# Side-chain replacements in a nanobody against a four helix bundle protein

The target is a four helix bundle protein from Niastella vici.

Target sequence: MSINTFLDLEVYQLAHKFAMKIFEITHRFPPEEKYSLTDQIRRSSRSIAVNTAEGWGKRLYVGNFKRHLVDGMGSLEESKSWLLFAKDCNYIAIDIYNQLFAEAEVLGSKLRRLYDNWKDFNT

Starting nanobody, numbered sequentially along its chain: EVQLVESGGGLVQAGESLRLSCAASGSLDNIQQMGWYRQPPGKQREGVAAIHVEGIILYAESVKGRFAISKANAKNTVYLQMNSLRPEDTAVYYCKVYKGDNEYWGQGTQVTVSS

Backbone model:
Amino acid sequence: MSINTFLDLEVYQLAHKFAMKIFEITHRFPPEEKYSLTDQIRRSSRSIAVNTAEGWGKRLYVGNFKRHLVDGMGSLEESKSWLLFAKDCNYIAIDIYNQLFAEAEVLGSKLRRLYDNWKDFNT
Amino acid sequence: EVQLVESGGGLVQAGESLRLSCAASGSLDNIQQMGWYRQPPGKQREGVAAIHVEGIILYAESVKGRFAISKANAKNTVYLQMNSLRPEDTAVYYCKVYKGDNEYWGQGTQVTVSS
């Protein structure tokens, strides 16, 4: 099956799904976190998907594509850090934290695989 | 070591179609990308289309919508369907494979599009 749009990318689909789960769980975070933890984790988790889409648009240029993948991996690690705070502040149960952290690890490995295997198209 | 054999080139008139084939043989593990490049007369070789191992397909802007790359995995063969050919598509077309840190090239097949 060929991949013709960023919507067909597995890493995009996983990143989008991850960000939507973050959106759902943060809905019940305390109001005092609205412009703090809630805002930051929503921004960083969405950024993973957005970076894969931006990289897709530049995929003919290996340097540009890989730079966006690195930015996405960075946002993934940032999101994992915000998840740890959410757990330690008791905003999410440990089983929800473990589930999301495991999903983040899978996404990270697939982003790294795409990065490692991407080859130059233009000479 | 990978061997690549292209076929399907020829002389056609503008607006016509051609289908190129590239059969790969040898040690085919760890292939990361397979694709087509072309060298127009007096110009540098340029990318035309490629399939990445994750299934991502790349096209040069000049051929997007007219050319289609596909792969028959069971035959280790990659195809380039070239529709609505133009005189500027005239070039030697090369099959290329990335395997690990190595590049492998076919010998090339001539495509000539007359006006």

All structures here are predicted, and every effect on binding is a judgment computed from the modelled interface, not a measurement.

## Ile57→Thr

What happens when Ile57, in the nanobody's CDR2, becomes threonine? Computed binding goes up. Isoleucine only grazes the target's Ile3 and Arg59, whereas threonine rests against target Ser2 and hydrogen-bonds to the backbone of Ile3. It keeps a branched shape and adds a hydroxyl, which probably suits the exposed backbone of the target's N-terminal loop. This variant becomes the template, the design on which further replacements are made.

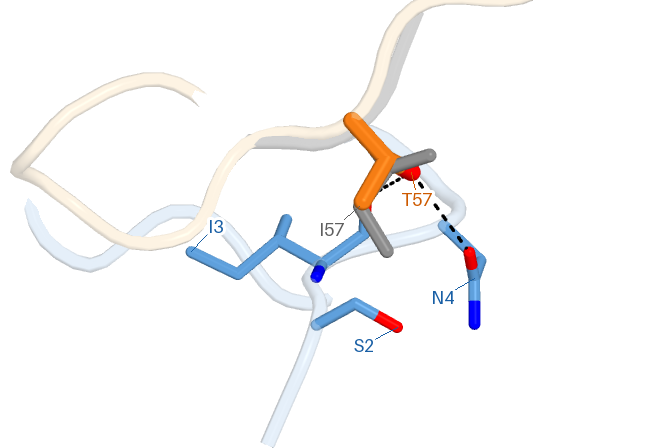
Ile57→Thr beside target Ser2, Ile3 and Asn4, with the old side chain gray, the new one orange and target residues blue. These views use one predicted model apiece and draw its polar contacts as dashes; some don't hold up in repeat predictions, and the text doesn't count them.

## Ile56→Leu

Next door, does it matter if Ile56 becomes its isomer, leucine? The modelled interaction gets much weaker. Ile56 sits among the target's hydrophobic Ile3, Leu9, Trp56 and Trp118, and with leucine the nanobody cannot be placed reliably. Since the isomers differ mainly in where they branch, shape seems to count here. The template keeps isoleucine.

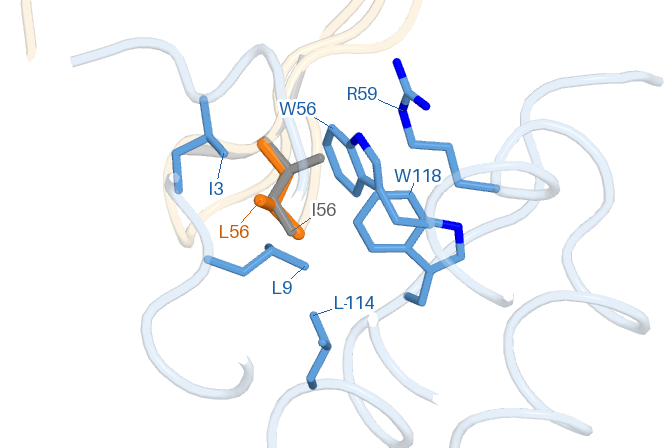
Ile56→Leu among target Ile3, Leu9, Trp56 and Trp118.

## Leu58→Asn

How does asparagine fare in place of Leu58 in CDR2? It scores far below the template. Leucine lies against the target's Arg59, Leu60, Trp118 and Phe121, and the variant yields no dependable complex. Asparagine is similar in size, but its amide needs hydrogen-bond partners that this largely nonpolar patch may not supply.

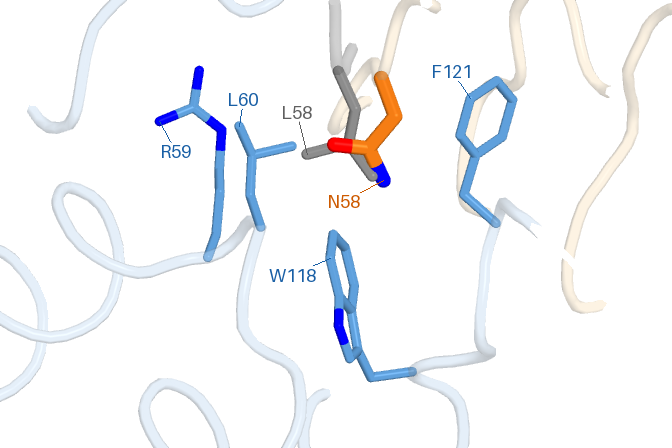
Leu58→Asn with target Arg59, Leu60, Trp118 and Phe121.

## Gln32→Trp and Ile56→Tyr

What do two aromatic replacements do, Gln32→Trp in CDR1 and Ile56→Tyr in CDR2? Computed binding goes down. In the template, Gln32 meets target Asn117 and Lys119 while Ile56 occupies its hydrophobic cluster. The variant's position on the target is uncertain. Either ring could be too bulky, but their effects cannot be separated.

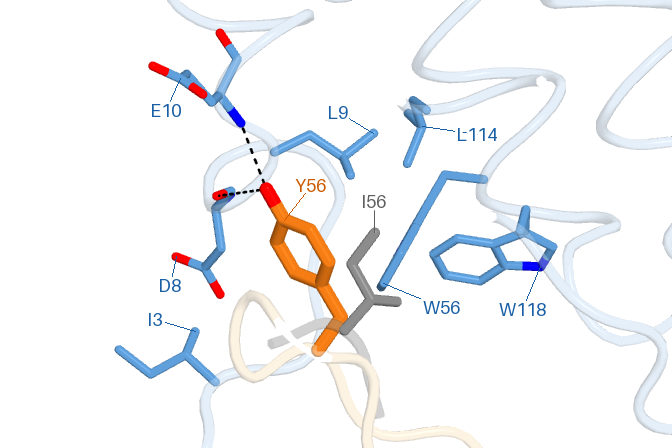
Ile56→Tyr with target Ile3, Leu9, Trp56, Leu114 and Trp118.

## Ile56→Met

And if Ile56 becomes methionine? The modelled interaction gets stronger, and this variant is the new template. Methionine touches the same target residues, Ile3, Leu9, Trp56 and Trp118, so its flexible, unbranched chain may simply fit them more comfortably. Nearby, binder Thr57 gains a backbone-to-backbone hydrogen bond with target Ile3, and the backbone of framework Ile69 bonds to target Ser2. Binder His52 loses its bond to the backbone of target Asn117.

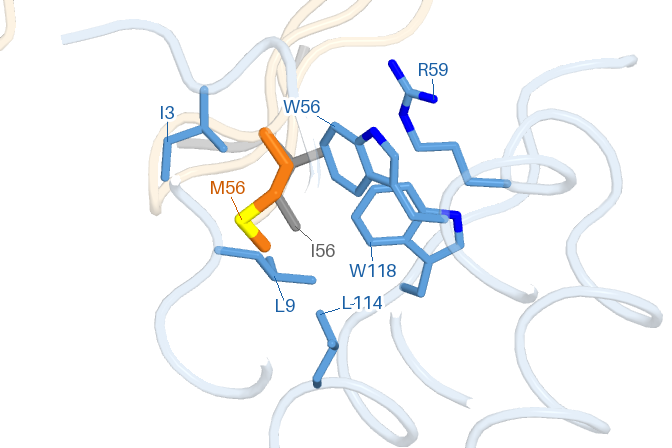
Ile56→Met among target Ile3, Leu9, Trp56 and Trp118.

## Glu54→Leu

What follows from trading Glu54 in CDR2 for leucine? The variant scores far below the template. Glutamate lies near a like charge, target Glu10, but also forms a salt bridge with Arg113 on a target helix. Leucine can take part in neither interaction, and no trustworthy arrangement emerges. The salt bridge appears to be worth more than the repulsion costs.

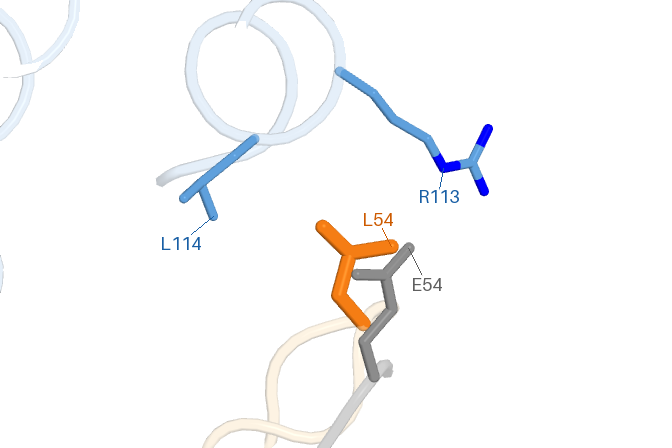
Glu54→Leu beside target Arg113 and Leu114.

## Gln33→Ser, Gly55→Asp, Met56→Leu and Tyr98→Phe

What if all three CDRs change, through Gln33→Ser, Gly55→Asp, Met56→Leu and Tyr98→Phe? Computed binding drops steeply. In the template, Gln33 and Tyr98 lean on target Lys119, Tyr98 bonds to the backbone of target Asp120, Gly55 pairs backbones with target Ile3, and Met56 fills the hydrophobic cluster. The variant is too uncertainly placed to show what survives. Leu56 is a suspect, given its earlier result, but the others may contribute.

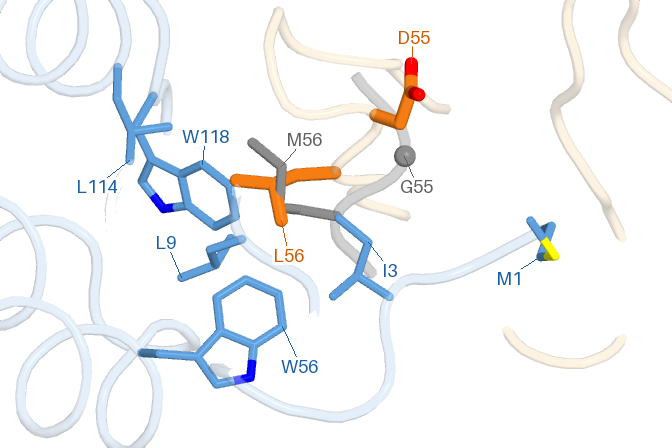
Met56→Leu and Gly55→Asp with target Met1, Ile3, Leu9, Trp56 and Trp118.

## Gly55→Asn

What does Gly55→Asn in CDR2 do by itself? It makes the modelled interaction much weaker. Glycine's backbone hydrogen bond with target Ile3 disappears, and asparagine only skims the target's Met1, Ser2 and Ile3. Binder Ile69 also loses its bond to Ser2. Binder His52 regains its bond to target Asn117 and Met56 reaches target Leu114, without making up the difference. In this template, the added side chain seems to disturb the backbone pairing.

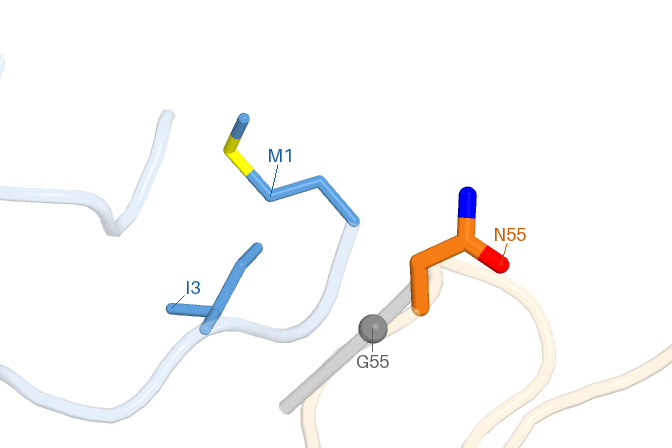
Gly55→Asn beside target Met1 and Ile3.

## Asp29→Phe and Tyr98→Lys

Where does Asp29→Phe in CDR1, paired with Tyr98→Lys in CDR3, leave the design? It scores above the template, and both replacements carry forward. Neither residue at position 29 makes steady contact with the target. Lys98 keeps tyrosine's hydrogen bond to the backbone of target Asp120, and lies against Thr123 instead of Lys119.

Elsewhere, binder Gln33 gains a bond to the backbone of target Lys119 as Gly100 loses its own bond to that residue. Binder Met56 and Leu58 add contacts with target Leu114 and Asp120, respectively. A flexible lysine may let the target's C-terminal tail settle differently, though neither replacement is tested alone.

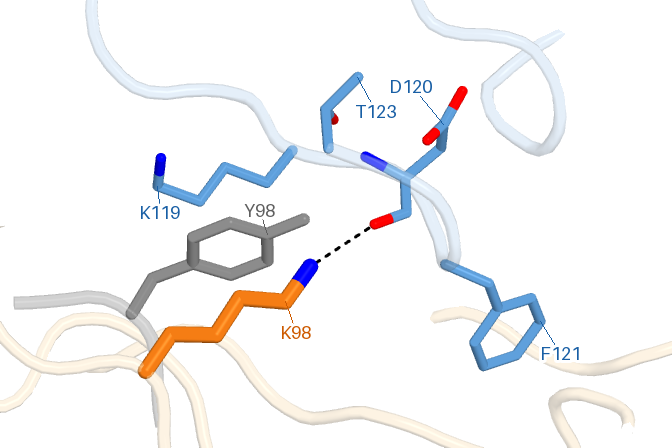
Tyr98→Lys with target Lys119, Asp120, Phe121 and Thr123.

## Asn30→Gly, His52→Asn, Gly55→Asn and Tyr59→Phe

How does Gly55→Asn behave alongside Asn30→Gly in CDR1, and His52→Asn and Tyr59→Phe in CDR2? Computed binding goes up, and all four enter the template. This time Asn55 keeps the backbone pairing with target Ile3 and also rests on Met1. Binder position 30 has no steady contact either way, and position 52 swaps a faint touch on target Asn117 for one on Trp118. Phe59 gives up tyrosine's hydrogen bond to target Asn4, while binder Ala50 and Met56 ease away from target Phe121 and Ile3, respectively.

The companion replacements may let CDR2 accommodate asparagine, although the contacts do not reveal which is responsible. The same replacement can behave quite differently in different surroundings.

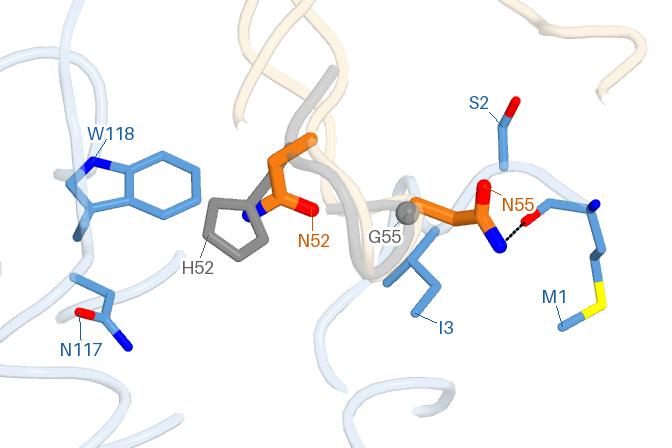
Gly55→Asn and His52→Asn with target Met1, Ser2, Ile3, Asn117 and Trp118.

## Leu58→Glu and Phe59→Met

What is the effect of Leu58→Glu together with Phe59→Met? The modelled interaction weakens sharply. Leu58 now touches the target's Arg59, Leu60, Trp118, Asp120 and Phe121, while Phe59 only brushes target Asn4, Leu60 and Phe121. No reliable complex is predicted for the variant. Glutamate could in principle pair with Arg59, but burying an acid beside aromatic rings and Asp120 is probably costly. Methionine's share is unknown.

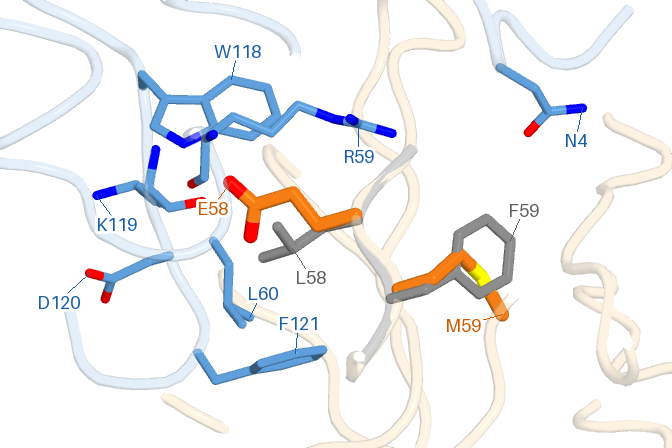
Leu58→Glu and Phe59→Met, laid onto the template's pose, with target Asn4, Arg59, Leu60, Trp118 and Phe121.

## Thr57→Ile

With its neighbours changed, what happens if Thr57 returns to isoleucine? Computed binding falls a long way. Threonine pairs backbones with target Ile3 and makes further hydrogen bonds to that backbone and to Asn4. Isoleucine lies against the target's Ser2, Ile3 and Asn4, but of the hydrogen bonds only the one from its backbone to target Arg59 remains. Binder Gln32 also loses contact with target Lys119. Nonpolar contact apparently cannot replace the network that the hydroxyl supports.

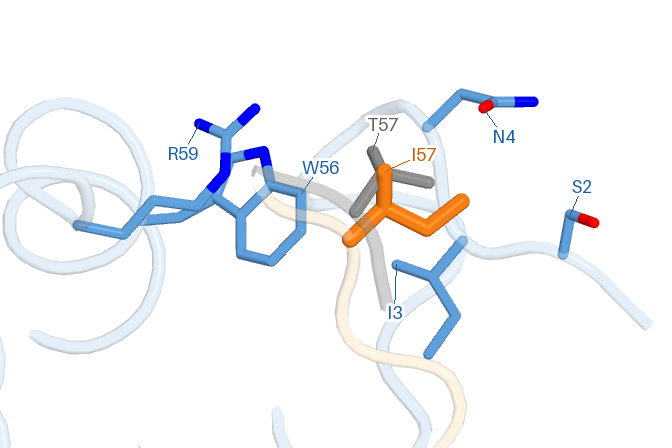
Thr57→Ile with target Ser2, Ile3, Asn4 and Arg59.

## Leu58→Tyr

How does an aromatic ring compare, with Leu58→Tyr? This variant scores far below the template. Leucine's contacts around target Trp118 and Phe121 give way to an unresolved placement. Although tyrosine often suits aromatic neighbours, it may be too long and rigid for this space.

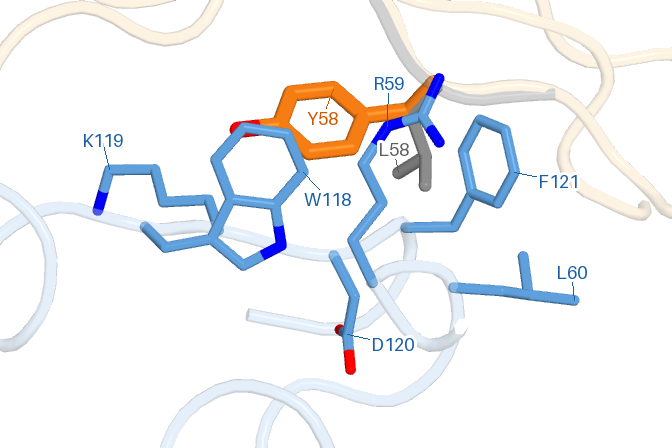
Leu58→Tyr, laid onto the template's pose, with target Arg59, Leu60, Trp118 and Phe121.

## Leu58→Lys

What about a positive charge there, Leu58→Lys? The modelled interaction gets far weaker, and the nanobody finds no convincing position. Leucine's patch includes target Asp120, a possible partner for lysine, but also Arg59 and several nonpolar side chains. Repulsion and the cost of stripping water from the charge plausibly outweigh any attraction.

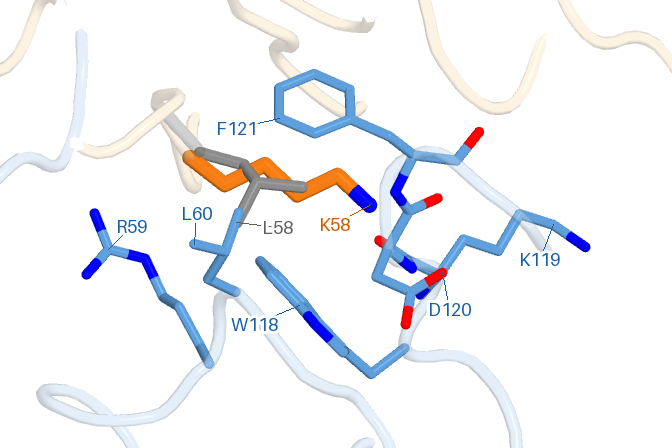
Leu58→Lys, laid onto the template's pose, with target Arg59, Trp118, Asp120 and Phe121.

## Ala50→Leu, Glu54→Lys, Leu58→Val and Lys98→Arg

What comes of combining Ala50→Leu, Glu54→Lys and Leu58→Val in CDR2 with Lys98→Arg in CDR3? Computed binding goes down heavily. In the template, Ala50 grazes target Phe121, Glu54 pairs with target Arg113, Leu58 fills its patch, and Lys98 bonds to the backbone of target Asp120. The variant's contacts cannot be read with confidence. Reversing the charge opposite Arg113 is a likely cost, and valine may be too short, but no cause is isolated.

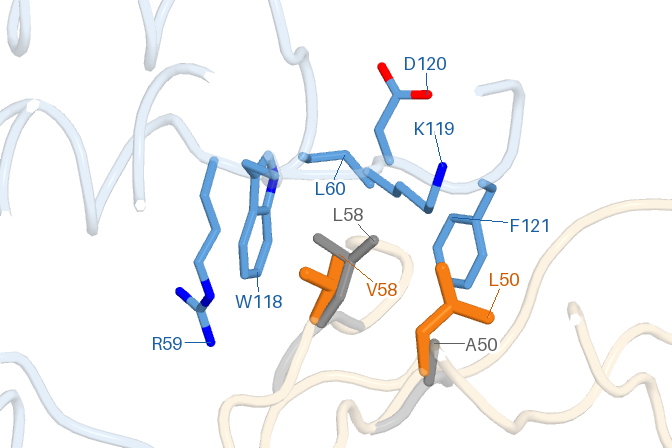
Leu58→Val and Ala50→Leu, laid onto the template's pose, with target Arg59, Leu60, Trp118 and Phe121.

## Asn52→Val

Does Asn52→Val in CDR2 make a difference? It puts the variant far below the template. Asparagine makes only glancing contact with target Trp118, yet with valine the predicted complex becomes unreliable. The contacts do not explain this; perhaps valine alters the shape of the loop.

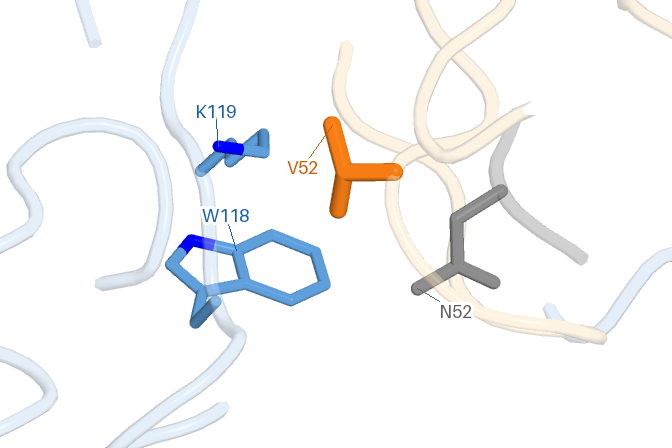
Asn52→Val, laid onto the template's pose, beside target Trp118 and Lys119.

## Ile51→Gln and Leu58→Lys

How does Leu58→Lys fare with a CDR2 partner, Ile51→Gln? The modelled interaction is much weaker than the template's. Ile51 ordinarily rests against target Ser2 and Leu58 against the patch around target Trp118, but the variant has no well-defined placement. Lys58 alone already brings a large loss, so this says little about glutamine beyond its not compensating.

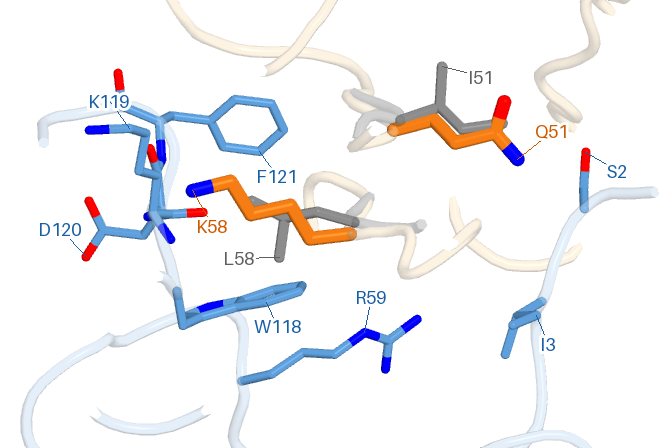
Leu58→Lys and Ile51→Gln, laid onto the template's pose, with target Ser2, Ile3, Arg59, Trp118 and Phe121.

## Thr57→Ile and Phe59→Tyr

What if two starting residues return together, through Thr57→Ile and Phe59→Tyr? Computed binding goes far down. Ile57 keeps its backbone's bonds with target Ile3 and Arg59, but lacks threonine's additional bonds to Ile3 and Asn4. Tyr59 stays as peripheral as phenylalanine and does not recover its bond to target Asn4. Binder Met56 regains contact with target Ile3, while Ile69 loses its bond to target Ser2. As with Thr57→Ile alone, threonine's missing hydroxyl is the likeliest explanation.

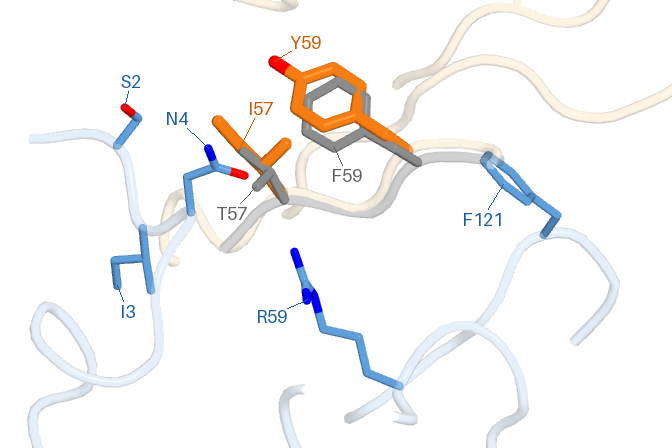
Thr57→Ile and Phe59→Tyr with target Ser2, Ile3, Asn4, Arg59 and Phe121.

## Thr57→Asp

How does a different polar side chain do, with Thr57→Asp? It scores far below the template. Threonine's network with the target's Ile3, Asn4 and Arg59 gives way to an uncertain complex. Charged aspartate can accept hydrogen bonds but cannot donate them as a hydroxyl does, which suggests that polarity alone is not enough.

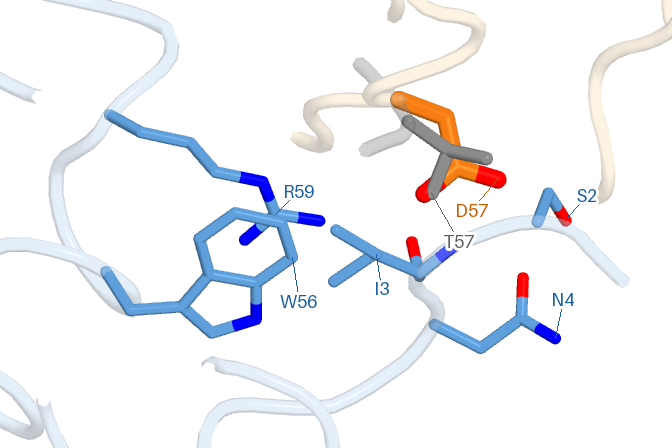
Thr57→Asp with target Ser2, Ile3, Asn4 and Arg59.

## The resulting design

The best design is the template formed when Asn30→Gly, His52→Asn, Gly55→Asn and Tyr59→Phe join Ile57→Thr, Ile56→Met, Asp29→Phe and Tyr98→Lys. Its computed binding is far stronger than the starting nanobody's, and its interface is predicted with confidence.

Final sequence: EVQLVESGGGLVQAGESLRLSCAASGSLFGIQQMGWYRQPPGKQREGVAAINVENMTLFAESVKGRFAISKANAKNTVYLQMNSLRPEDTAVYYCKVKKGDNEYWGQGTQVTVSS

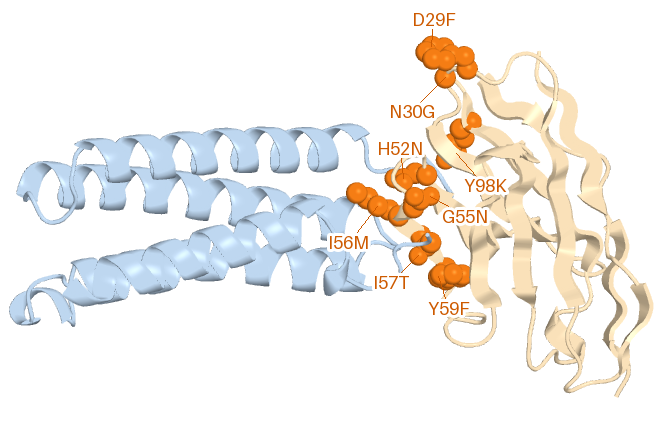
The whole final complex, with the target pale blue, the binder pale orange and side chains that differ from the start as orange spheres.

## What this target wants from a binder

The predictions favor a CDR2 that pairs with the target's N-terminal backbone. Binder positions 55 and 57 both bond to target Ile3, supported by framework Ile69 at target Ser2. Position 57 does best with threonine, small and hydroxyl-bearing, while asparagine at 55 is favored only in a setting that preserves the pairing.

Interleaved with these bonds, the predictions favor two closely fitted hydrophobic side chains: a flexible methionine at 56 against target Leu9, Trp56, Leu114 and Trp118, and leucine at 58 against target Leu60, Trp118 and Phe121. At the edges, binder Glu54 offers a negative charge to target Arg113, and the binder's Gln32, Gln33, Tyr37 and Lys98 hold the target's tail from Lys119 to Phe121, largely through hydrogen bonds to its backbone.

In the binder, the predictions argue against polar, charged or bulky aromatic residues at 58, leucine at 56, isoleucine or aspartate at 57, and loss of the acid at 54. They also disfavor valine at 52, even though that position makes little contact with the target.